Side-chain replacements in a nanobody against a Mucilaginibacter receiver domain

A helical phenylalanine is the landmark of this site on the target, a response regulator receiver domain-containing protein from Mucilaginibacter. A glutamate lies one turn away, and a β-strand runs nearby. The binder is a 114-residue nanobody, numbered sequentially rather than by an antibody scheme. Nothing here is measured: every structure and outcome is computed.

Target sequence: MNLFIIDDDPFQHFIMEKMLTPHLTNPVDQVTHSDNADEILKFIEVNRSNADRLPDIIFLDLNMPIMNGWDFLERYKRIQQKITKLIPIYIISSSIDSRDISRLKKYTSVKDYVLKPVTRPALEKIFDTGAANAIQADLNDQ

Starting nanobody: QVQLVESGGGLVQVGGSLRLSCVVSGSIDNFITLGWYRQAPGKRREMVADIFSSGSTSYAGSVKGRFTISRDNAKKTSYLQMNNVKPEDTGVYYCRLQLEDDYWGQGTQVTVSS

This is the structural model for those sequences.
Amino acid sequence: MNLFIIDDDPFQHFIMEKMLTPHLTNPVDQVTHSDNADEILKFIEVNRSNADRLPDIIFLDLNMPIMNGWDFLERYKRIQQKITKLIPIYIISSSIDSRDISRLKKYTSVKDYVLKPVTRPALEKIFDTGAANAIQADLNDQ
Amino acid sequence: QVQLVESGGGLVQVGGSLRLSCVVSGSIDNFITLGWYRQAPGKRREMVADIFSSGSTSYAGSVKGRFTISRDNAKKTSYLQMNNVKPEDTGVYYCRLQLEDDYWGQGTQVTVSS
């Protein structure tokens, strides 16, 4: 399983590293840590036809400098139909209000949101759902 | 036009360290990633580590905490520091540059002996 974590907070990257385990049912084979949403969008767009290089799950922070998570979602929406696999996005944010929740519902790639600090049970639940989706997508591509 | 030359491979004992270098010839101002893949005999080529132009990094789970990717922009060089090597790290290590297309080096052999 290939994970992308897009967050400007180095403590969030540290926490995620500590929670990842090689003994999950569908183990994490690769983790990409980035604080640069624009760079990740360029990577996805260039690799849009190469499922092996694309993530299986994106964890996205909404509050980032320069290019925030909302800017990411808008640009992702414009390219997502060209991408060869479905990539669920999980929003991870320190705060989210009712307007944010309503706005998130407009993005079909967003599966859920989680308030920081992320807990191990919340992460395990996400991996069980995302792992099932990733396994099915791999079978269909073969 | 773009060429990648790996160096630094060789024989290393289990638990030892080795540093691989990849020099890129030509100008690559808009690259996406510069990184390392490896291939053991009879196995598929697998990703080891990538570094983005911003300095963001990605690692295979099998090497996390043992290998470190870095680059020197002035020398157009990527480095893979391999620490605490294991027998399963044996293989040919390839430098990979992604612009819109992929560019690969010739590979450098790493052999981990017990």

In the starting model, the binder's CDR2 lies along the target strand, CDR1 rests on target Phe43 and Val46, and CDR3 reaches target Asn47 and Arg53. Every replacement is made in the binder and compared with the parent sequence, meaning the best design so far.

1. Modeling suggests that, upon Ser56→Arg, the binder loses much of its affinity. Ser56, in CDR2, sits against target Ser34, whereas the arginine variant has no reliable placement. The position may lack room for a long side chain, even with acidic target residues nearby.

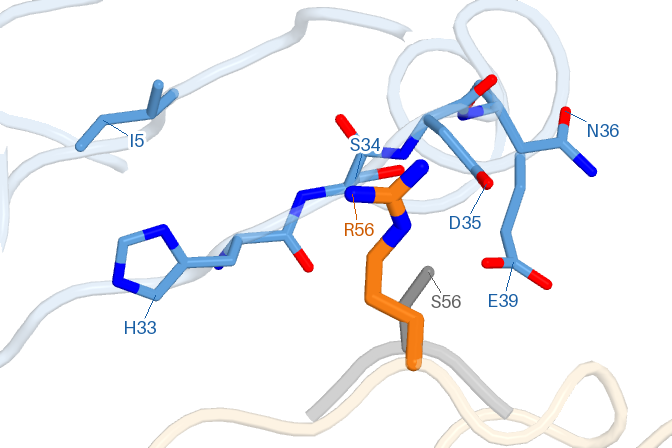
Ser56→Arg laid onto the parent's pose near target Ser34, Asp35 and Glu39, with the old side chain gray, the new one orange and target residues blue. Each close-up shows one of several predicted models, with close polar atoms joined by dashes; the text goes by what most predictions agree on, which may be fewer bonds.

2. Predicted binding by the Ser58→Arg variant trails that of the parent sequence. This CDR2 serine touches and hydrogen-bonds to target Thr32. Arginine instead forms a salt bridge with target Glu17 and a hydrogen bond with target His33, and the binder docks differently. The new contacts apparently do not make up for the original fit.

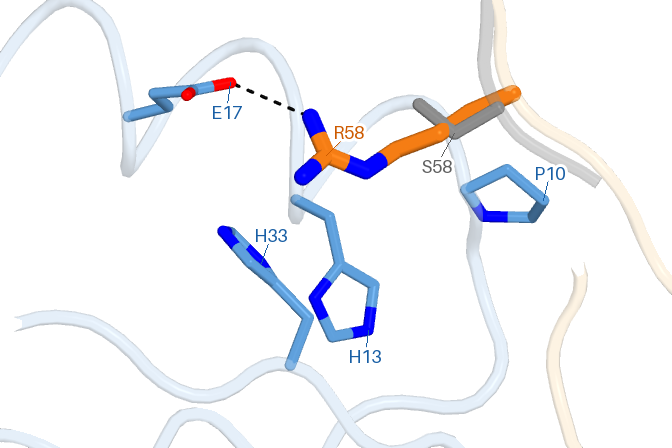
Ser58→Arg near target Glu17 and His33, with the old binder laid onto the new pose.

3. The Ile32→Gln variant is predicted to underperform the parent sequence. In CDR1, Ile32 covers target Phe43 and Val46, while glutamine only grazes target Glu39. Binder Thr33 also leaves Phe43, although binder Lys64 gains packing against target Glu17. A polar amide is probably a poor cover for this hydrophobic patch.

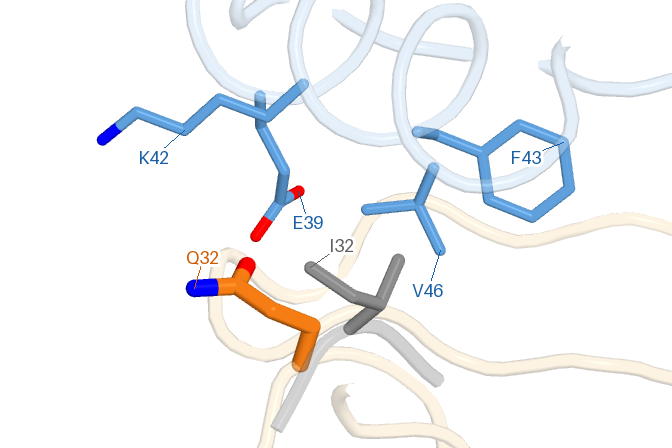
Ile32→Gln with target Glu39, Phe43 and Val46.

4. For the Ile32→Val/Phe52→Trp variant, the computed affinity declines steeply. In the parent, CDR2's Phe52 nestles among target Thr32, Glu39, Ile40 and Phe43, the last of which binder Ile32 also touches. With one side chain shortened and the other enlarged, no dependable complex emerges. This variant cannot separate the two effects.

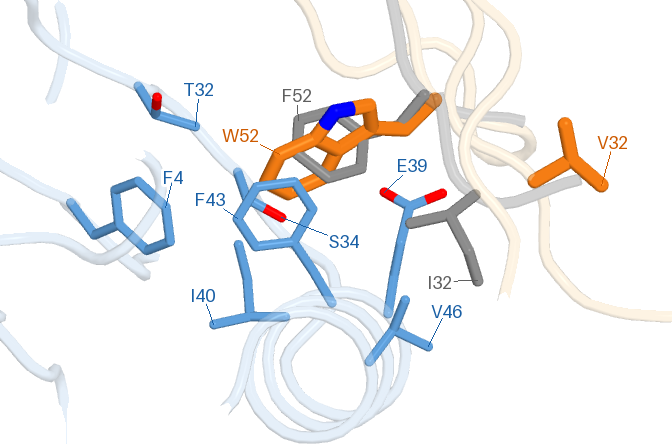
Ile32→Val/Phe52→Trp with target Thr32, Ile40, Phe43 and Val46.

5. With Phe52→Met, predicted binding stands far below that of the parent sequence. The ring's contacts between the target's strand and helix give way to an uncertain pose. Methionine is hydrophobic but flexible, so the pocket may need a flat, rigid shape as well.

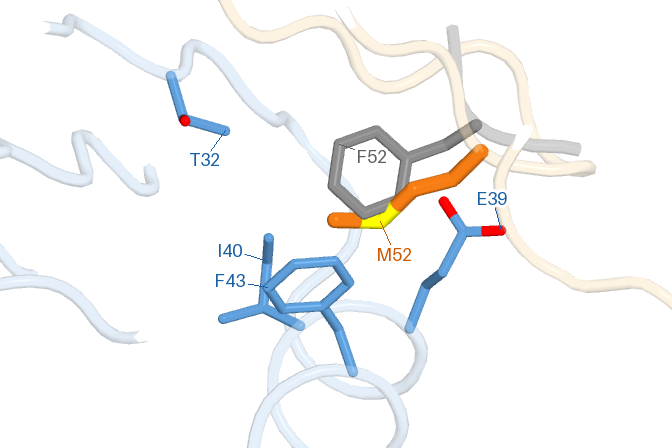
Phe52→Met with target Thr32, Glu39, Ile40 and Phe43.

6. Modeling suggests that Arg96→Glu costs the binder much of its affinity. Arg96, in CDR3, lies against target Arg53 despite their shared positive charge. Glutamate might seem the natural partner, yet the variant cannot be placed reliably. The contacts do not explain this, though arginines can stack, and Arg96 may also support its own loop.

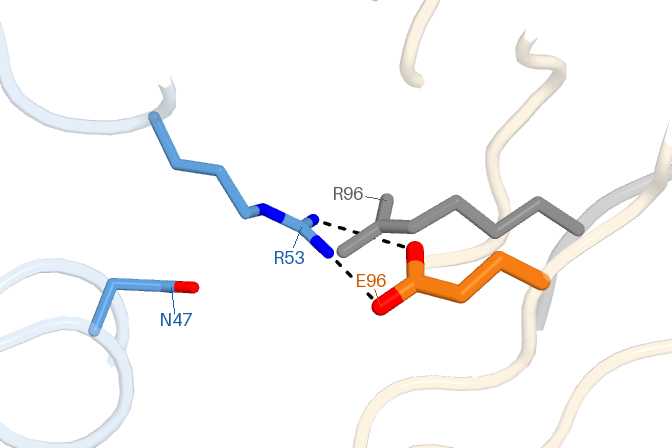
Arg96→Glu with target Asn47 and Arg53.

7. Predicted binding by the Tyr59→Met/Asp102→Gln variant surpasses that of the parent sequence. Tyr59, in CDR2, only brushes target Asp29, Gln30 and Val31, whereas Met59 makes a main-chain hydrogen bond with Val31. In CDR3, Asp102's salt bridge to target Arg53 disappears, and Gln102 finds no stable partner. Better strand pairing is a plausible cause, but neither replacement is tested alone. Both carry forward.

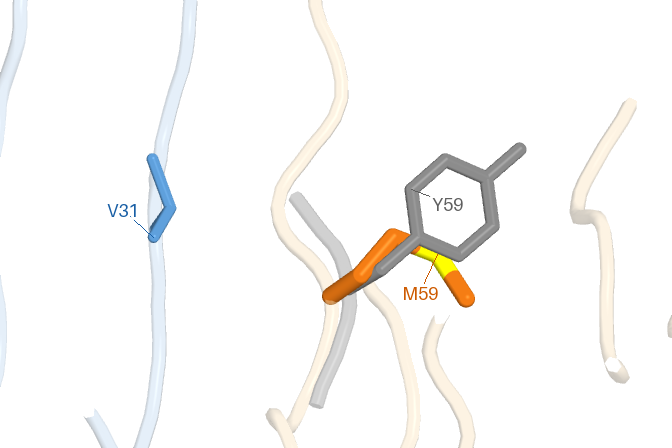
Tyr59→Met with target Val31.

8. The Thr57→Leu variant is predicted to outperform the parent sequence. Either residue at this CDR2 position pairs its backbone with that of target His33. Elsewhere, binder Arg96 gains packing against target Arg53, and binder Ser58 loses a hydrogen bond to target Gln30. These shifts offer no clear reason for the gain. Leu57 joins the parent sequence.

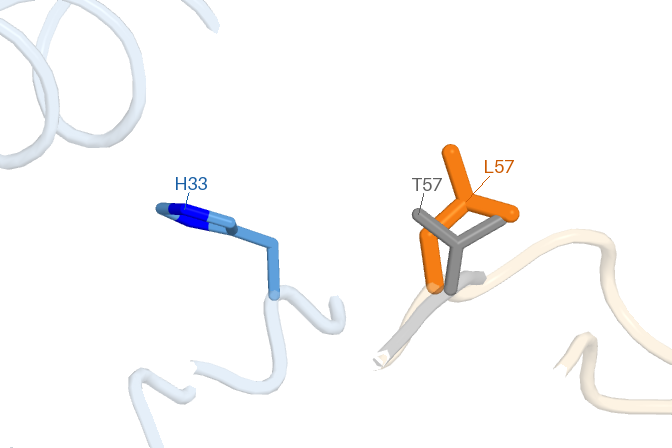
Thr57→Leu with target His33.

9. For the Ser56→Pro variant, the expected affinity falls sharply. Proline still touches target Ser34 but lacks the hydrogen bond that serine makes to it in this parent. Binder Lys64 picks up target Leu24, but three links vanish: binder Arg44 to target Asp52, binder Ser53 to target Glu39, and binder Ser54 to target Asn36. The rigid ring probably distorts the CDR2 turn.

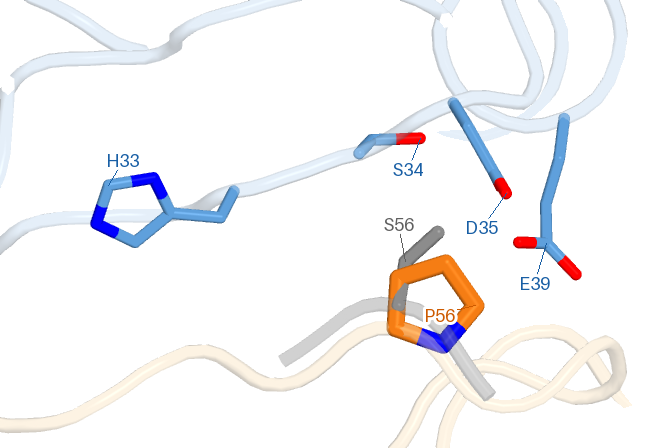
Ser56→Pro with target His33, Ser34, Asp35 and Glu39.

10. With Ser56→Asp, predicted binding stands far below that of the parent sequence. Serine's contact with target Ser34 gives way to no credible pose, perhaps because the carboxylate is repelled by target Asp35 and Glu39. Together with the arginine and proline variants, this suggests a need for a small, neutral, hydrogen-bonding residue.

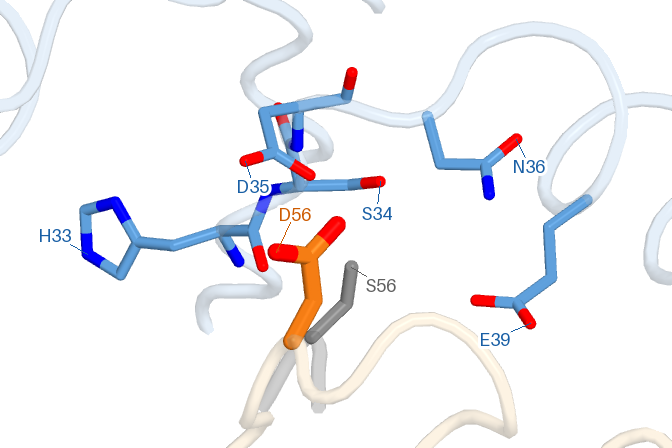
Ser56→Asp laid onto the parent's pose near target Ser34, Asp35 and Glu39.

11. Modeling suggests that, upon Phe52→Pro, the binder suffers a large loss of affinity. It docks differently, with position 52 out of its pocket and forming a backbone hydrogen bond to target Tyr113. Proline removes the aromatic ring and constrains the main chain, and either change could undo the original fit.

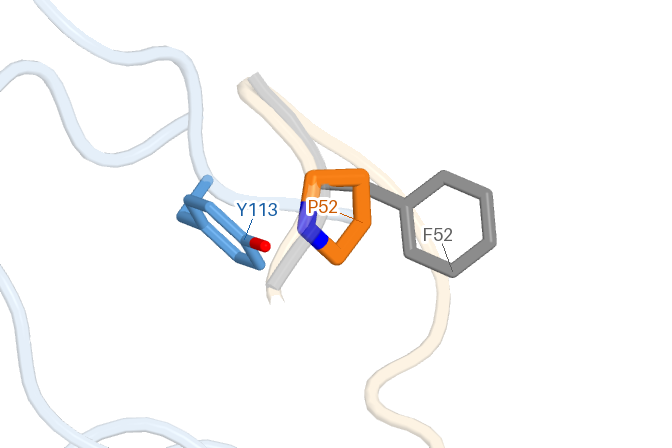
Phe52→Pro near target Tyr113, with the old binder laid onto the new pose.

12. Predicted binding by the Phe52→Trp variant trails that of the parent sequence. Tryptophan keeps all of phenylalanine's partners and also reaches target Phe4, but binder Ser56 loses its hydrogen bond to target Ser34. The pocket seems to accept a larger ring at some cost to the neighboring fit. The drop is milder than in variant 4, which has Val32 but also a different parent.

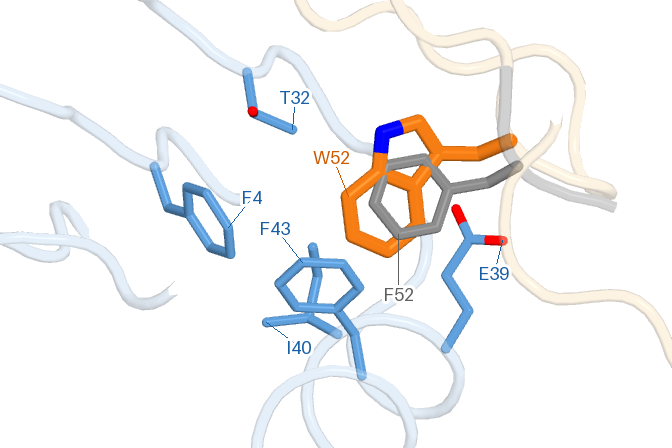
Phe52→Trp with target Phe4, Thr32, Glu39, Ile40 and Phe43.

13. The Leu57→Gly variant is predicted to underperform the parent sequence by a wide margin. The main-chain bond to target His33 survives, and binder Lys64 gains packing on target Glu17. However, binder Arg44, Ser53 and Ser54 lose the same links as in variant 9. Glycine is more flexible than threonine or leucine and may loosen CDR2.

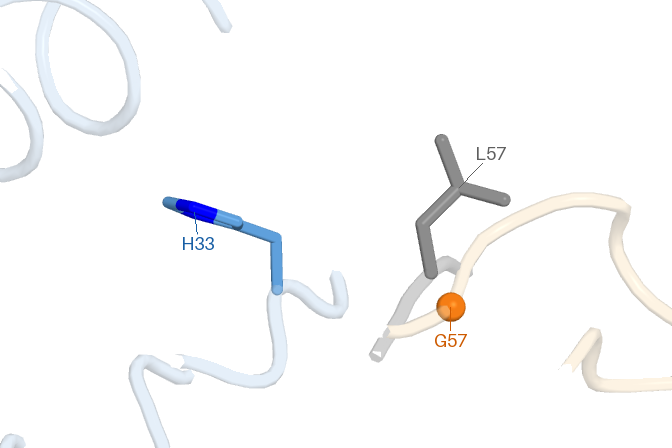
Leu57→Gly with target His33.

14. For the Glu100→Phe variant, the computed affinity drops heavily. Glu100, in CDR3, makes only glancing contact with target Val46, yet phenylalanine here leaves the complex poorly defined. So marginal a contact does not explain the loss, which might reflect a change in loop shape.

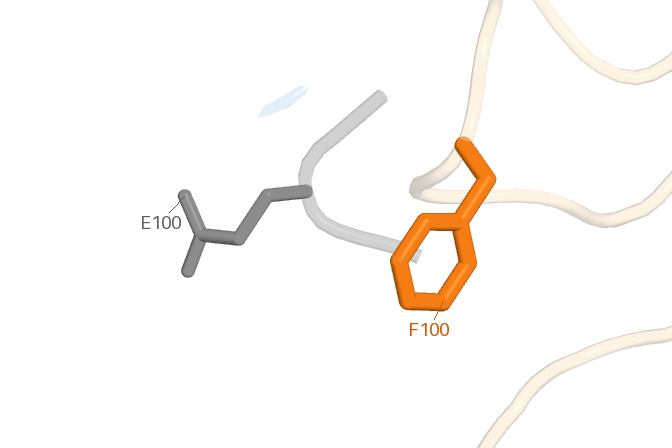
Glu100→Phe laid onto the parent's pose, with no target residue close enough to draw.

15. With Phe52→Asn, predicted binding stands far below that of the parent sequence. No trustworthy pose replaces the ring's contacts with target Thr32, Glu39, Ile40 and Phe43. A short, polar amide would probably leave this largely hydrophobic pocket unfilled.

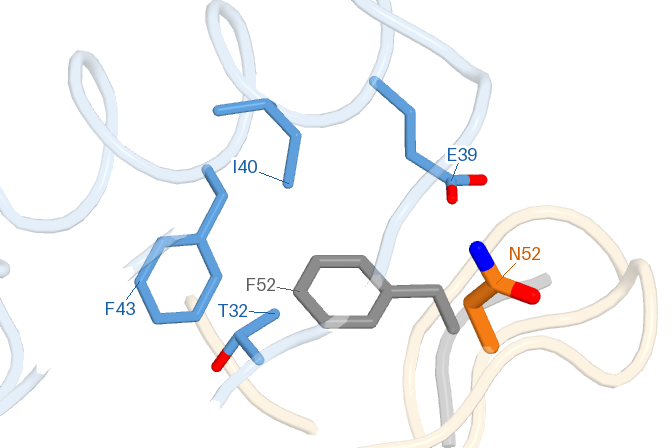
Phe52→Asn laid onto the parent's pose among target Thr32, Glu39, Ile40 and Phe43.

16. Modeling suggests that, upon Phe52→Asp/Met59→Asn, the binder loses much of its affinity. The parent has Phe52 in the pocket and Met59 paired with target Val31, whereas the variant has no settled placement. Burying a carboxylate beside target Glu39 is a likely problem, consistent with the other position 52 variants, but Asn59's share is unknown.

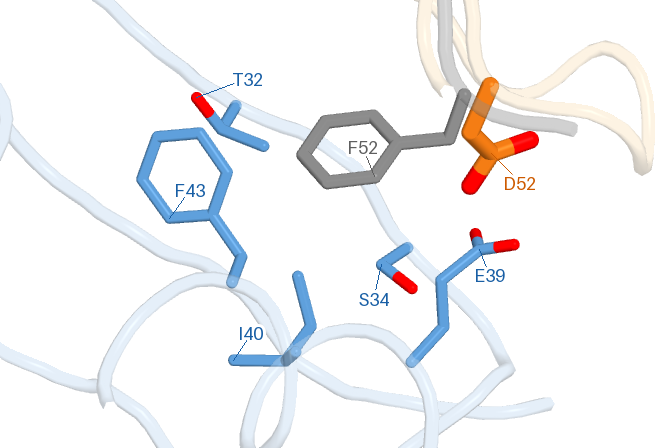
Phe52→Asp laid onto the parent's pose near target Thr32, Glu39, Ile40 and Phe43.

17. Predicted binding by the Ser54→Pro variant trails that of the parent sequence. Ser54, in the CDR2 turn, touches target Asn36 and hydrogen-bonds to target Glu39 through both side chain and backbone. Proline, which has neither a hydroxyl nor a backbone NH, holds no lasting contact. New hydrogen bonds from binder Ser56 to target Asp35, and packing of binder Lys64 on target Glu17, apparently do not compensate.

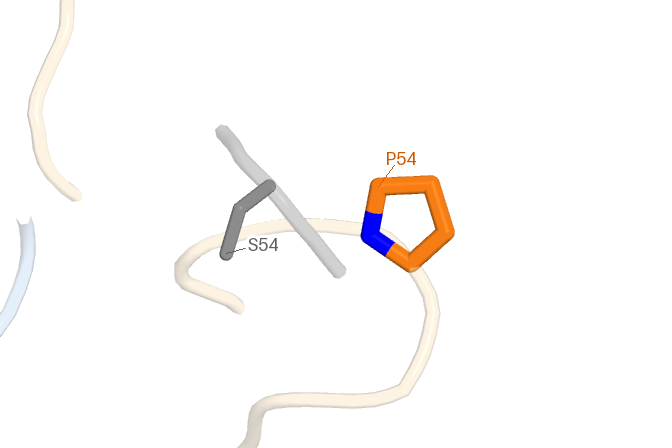
Ser54→Pro with the old binder laid onto the new pose and no target residue close enough to draw.

18. The Ser54→Lys variant is predicted to outperform the parent sequence. Lysine keeps the backbone hydrogen bond to target Glu39 and lies against both that residue and target Asn36. The side-chain bonds from binder positions 53 and 54 to Glu39 disappear, while binder Ser56 gains a backbone bond to it. Added packing and a positive charge near an acidic surface may help, although no salt bridge appears. Lys54 is kept.

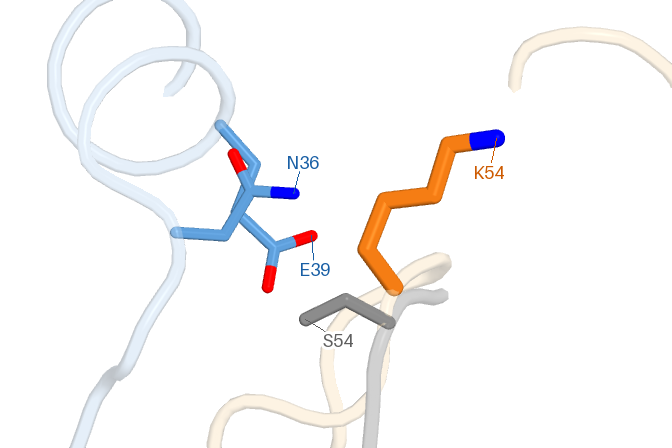
Ser54→Lys with target Asn36 and Glu39.

The best design overall carries Ser54→Lys/Thr57→Leu/Tyr59→Met/Asp102→Gln. It is predicted to bind far better than the starting nanobody, with a confidently modeled interface in which binder Gln102 now hydrogen-bonds to target Arg53.

Final nanobody: QVQLVESGGGLVQVGGSLRLSCVVSGSIDNFITLGWYRQAPGKRREMVADIFSKGSLSMAGSVKGRFTISRDNAKKTSYLQMNNVKPEDTGVYYCRLQLEDQYWGQGTQVTVSS

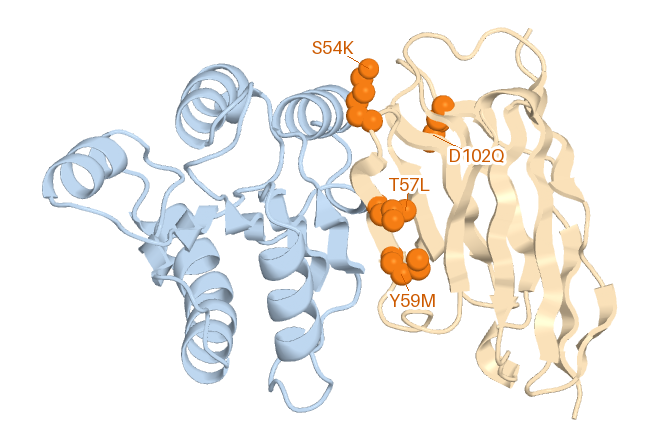
The final complex, with the target pale blue, the binder pale orange and the side chains that differ from the start as orange spheres.

For this target, the predictions favor an aromatic anchor beside a paired strand. Binder position 52 does best with phenylalanine in the pocket formed by target Thr32, Glu39, Ile40 and Phe43. Tryptophan costs something, and the nonaromatic residues tried cost much more. Position 32 favors hydrophobic isoleucine over glutamine against target Phe43 and Val46.

Along the strand, binder Leu57, Met59 and Gly61 bond main chain to main chain with target His33, Val31 and Asp29, while small serines at 56 and 58 hydrogen-bond to target Ser34 and Thr32. Position 54 favors lysine, with its backbone free to engage target Glu39. At the edges, the final model pairs binder Lys64 with target Glu17 and binder Gln98 with target Asn47.

The predictions argue against proline at 52, 54 or 56, glycine at 57, either charge at 56, arginine at 58 and phenylalanine at 100. They also favor keeping binder Arg96 over glutamate, despite the like charge of target Arg53 beside it.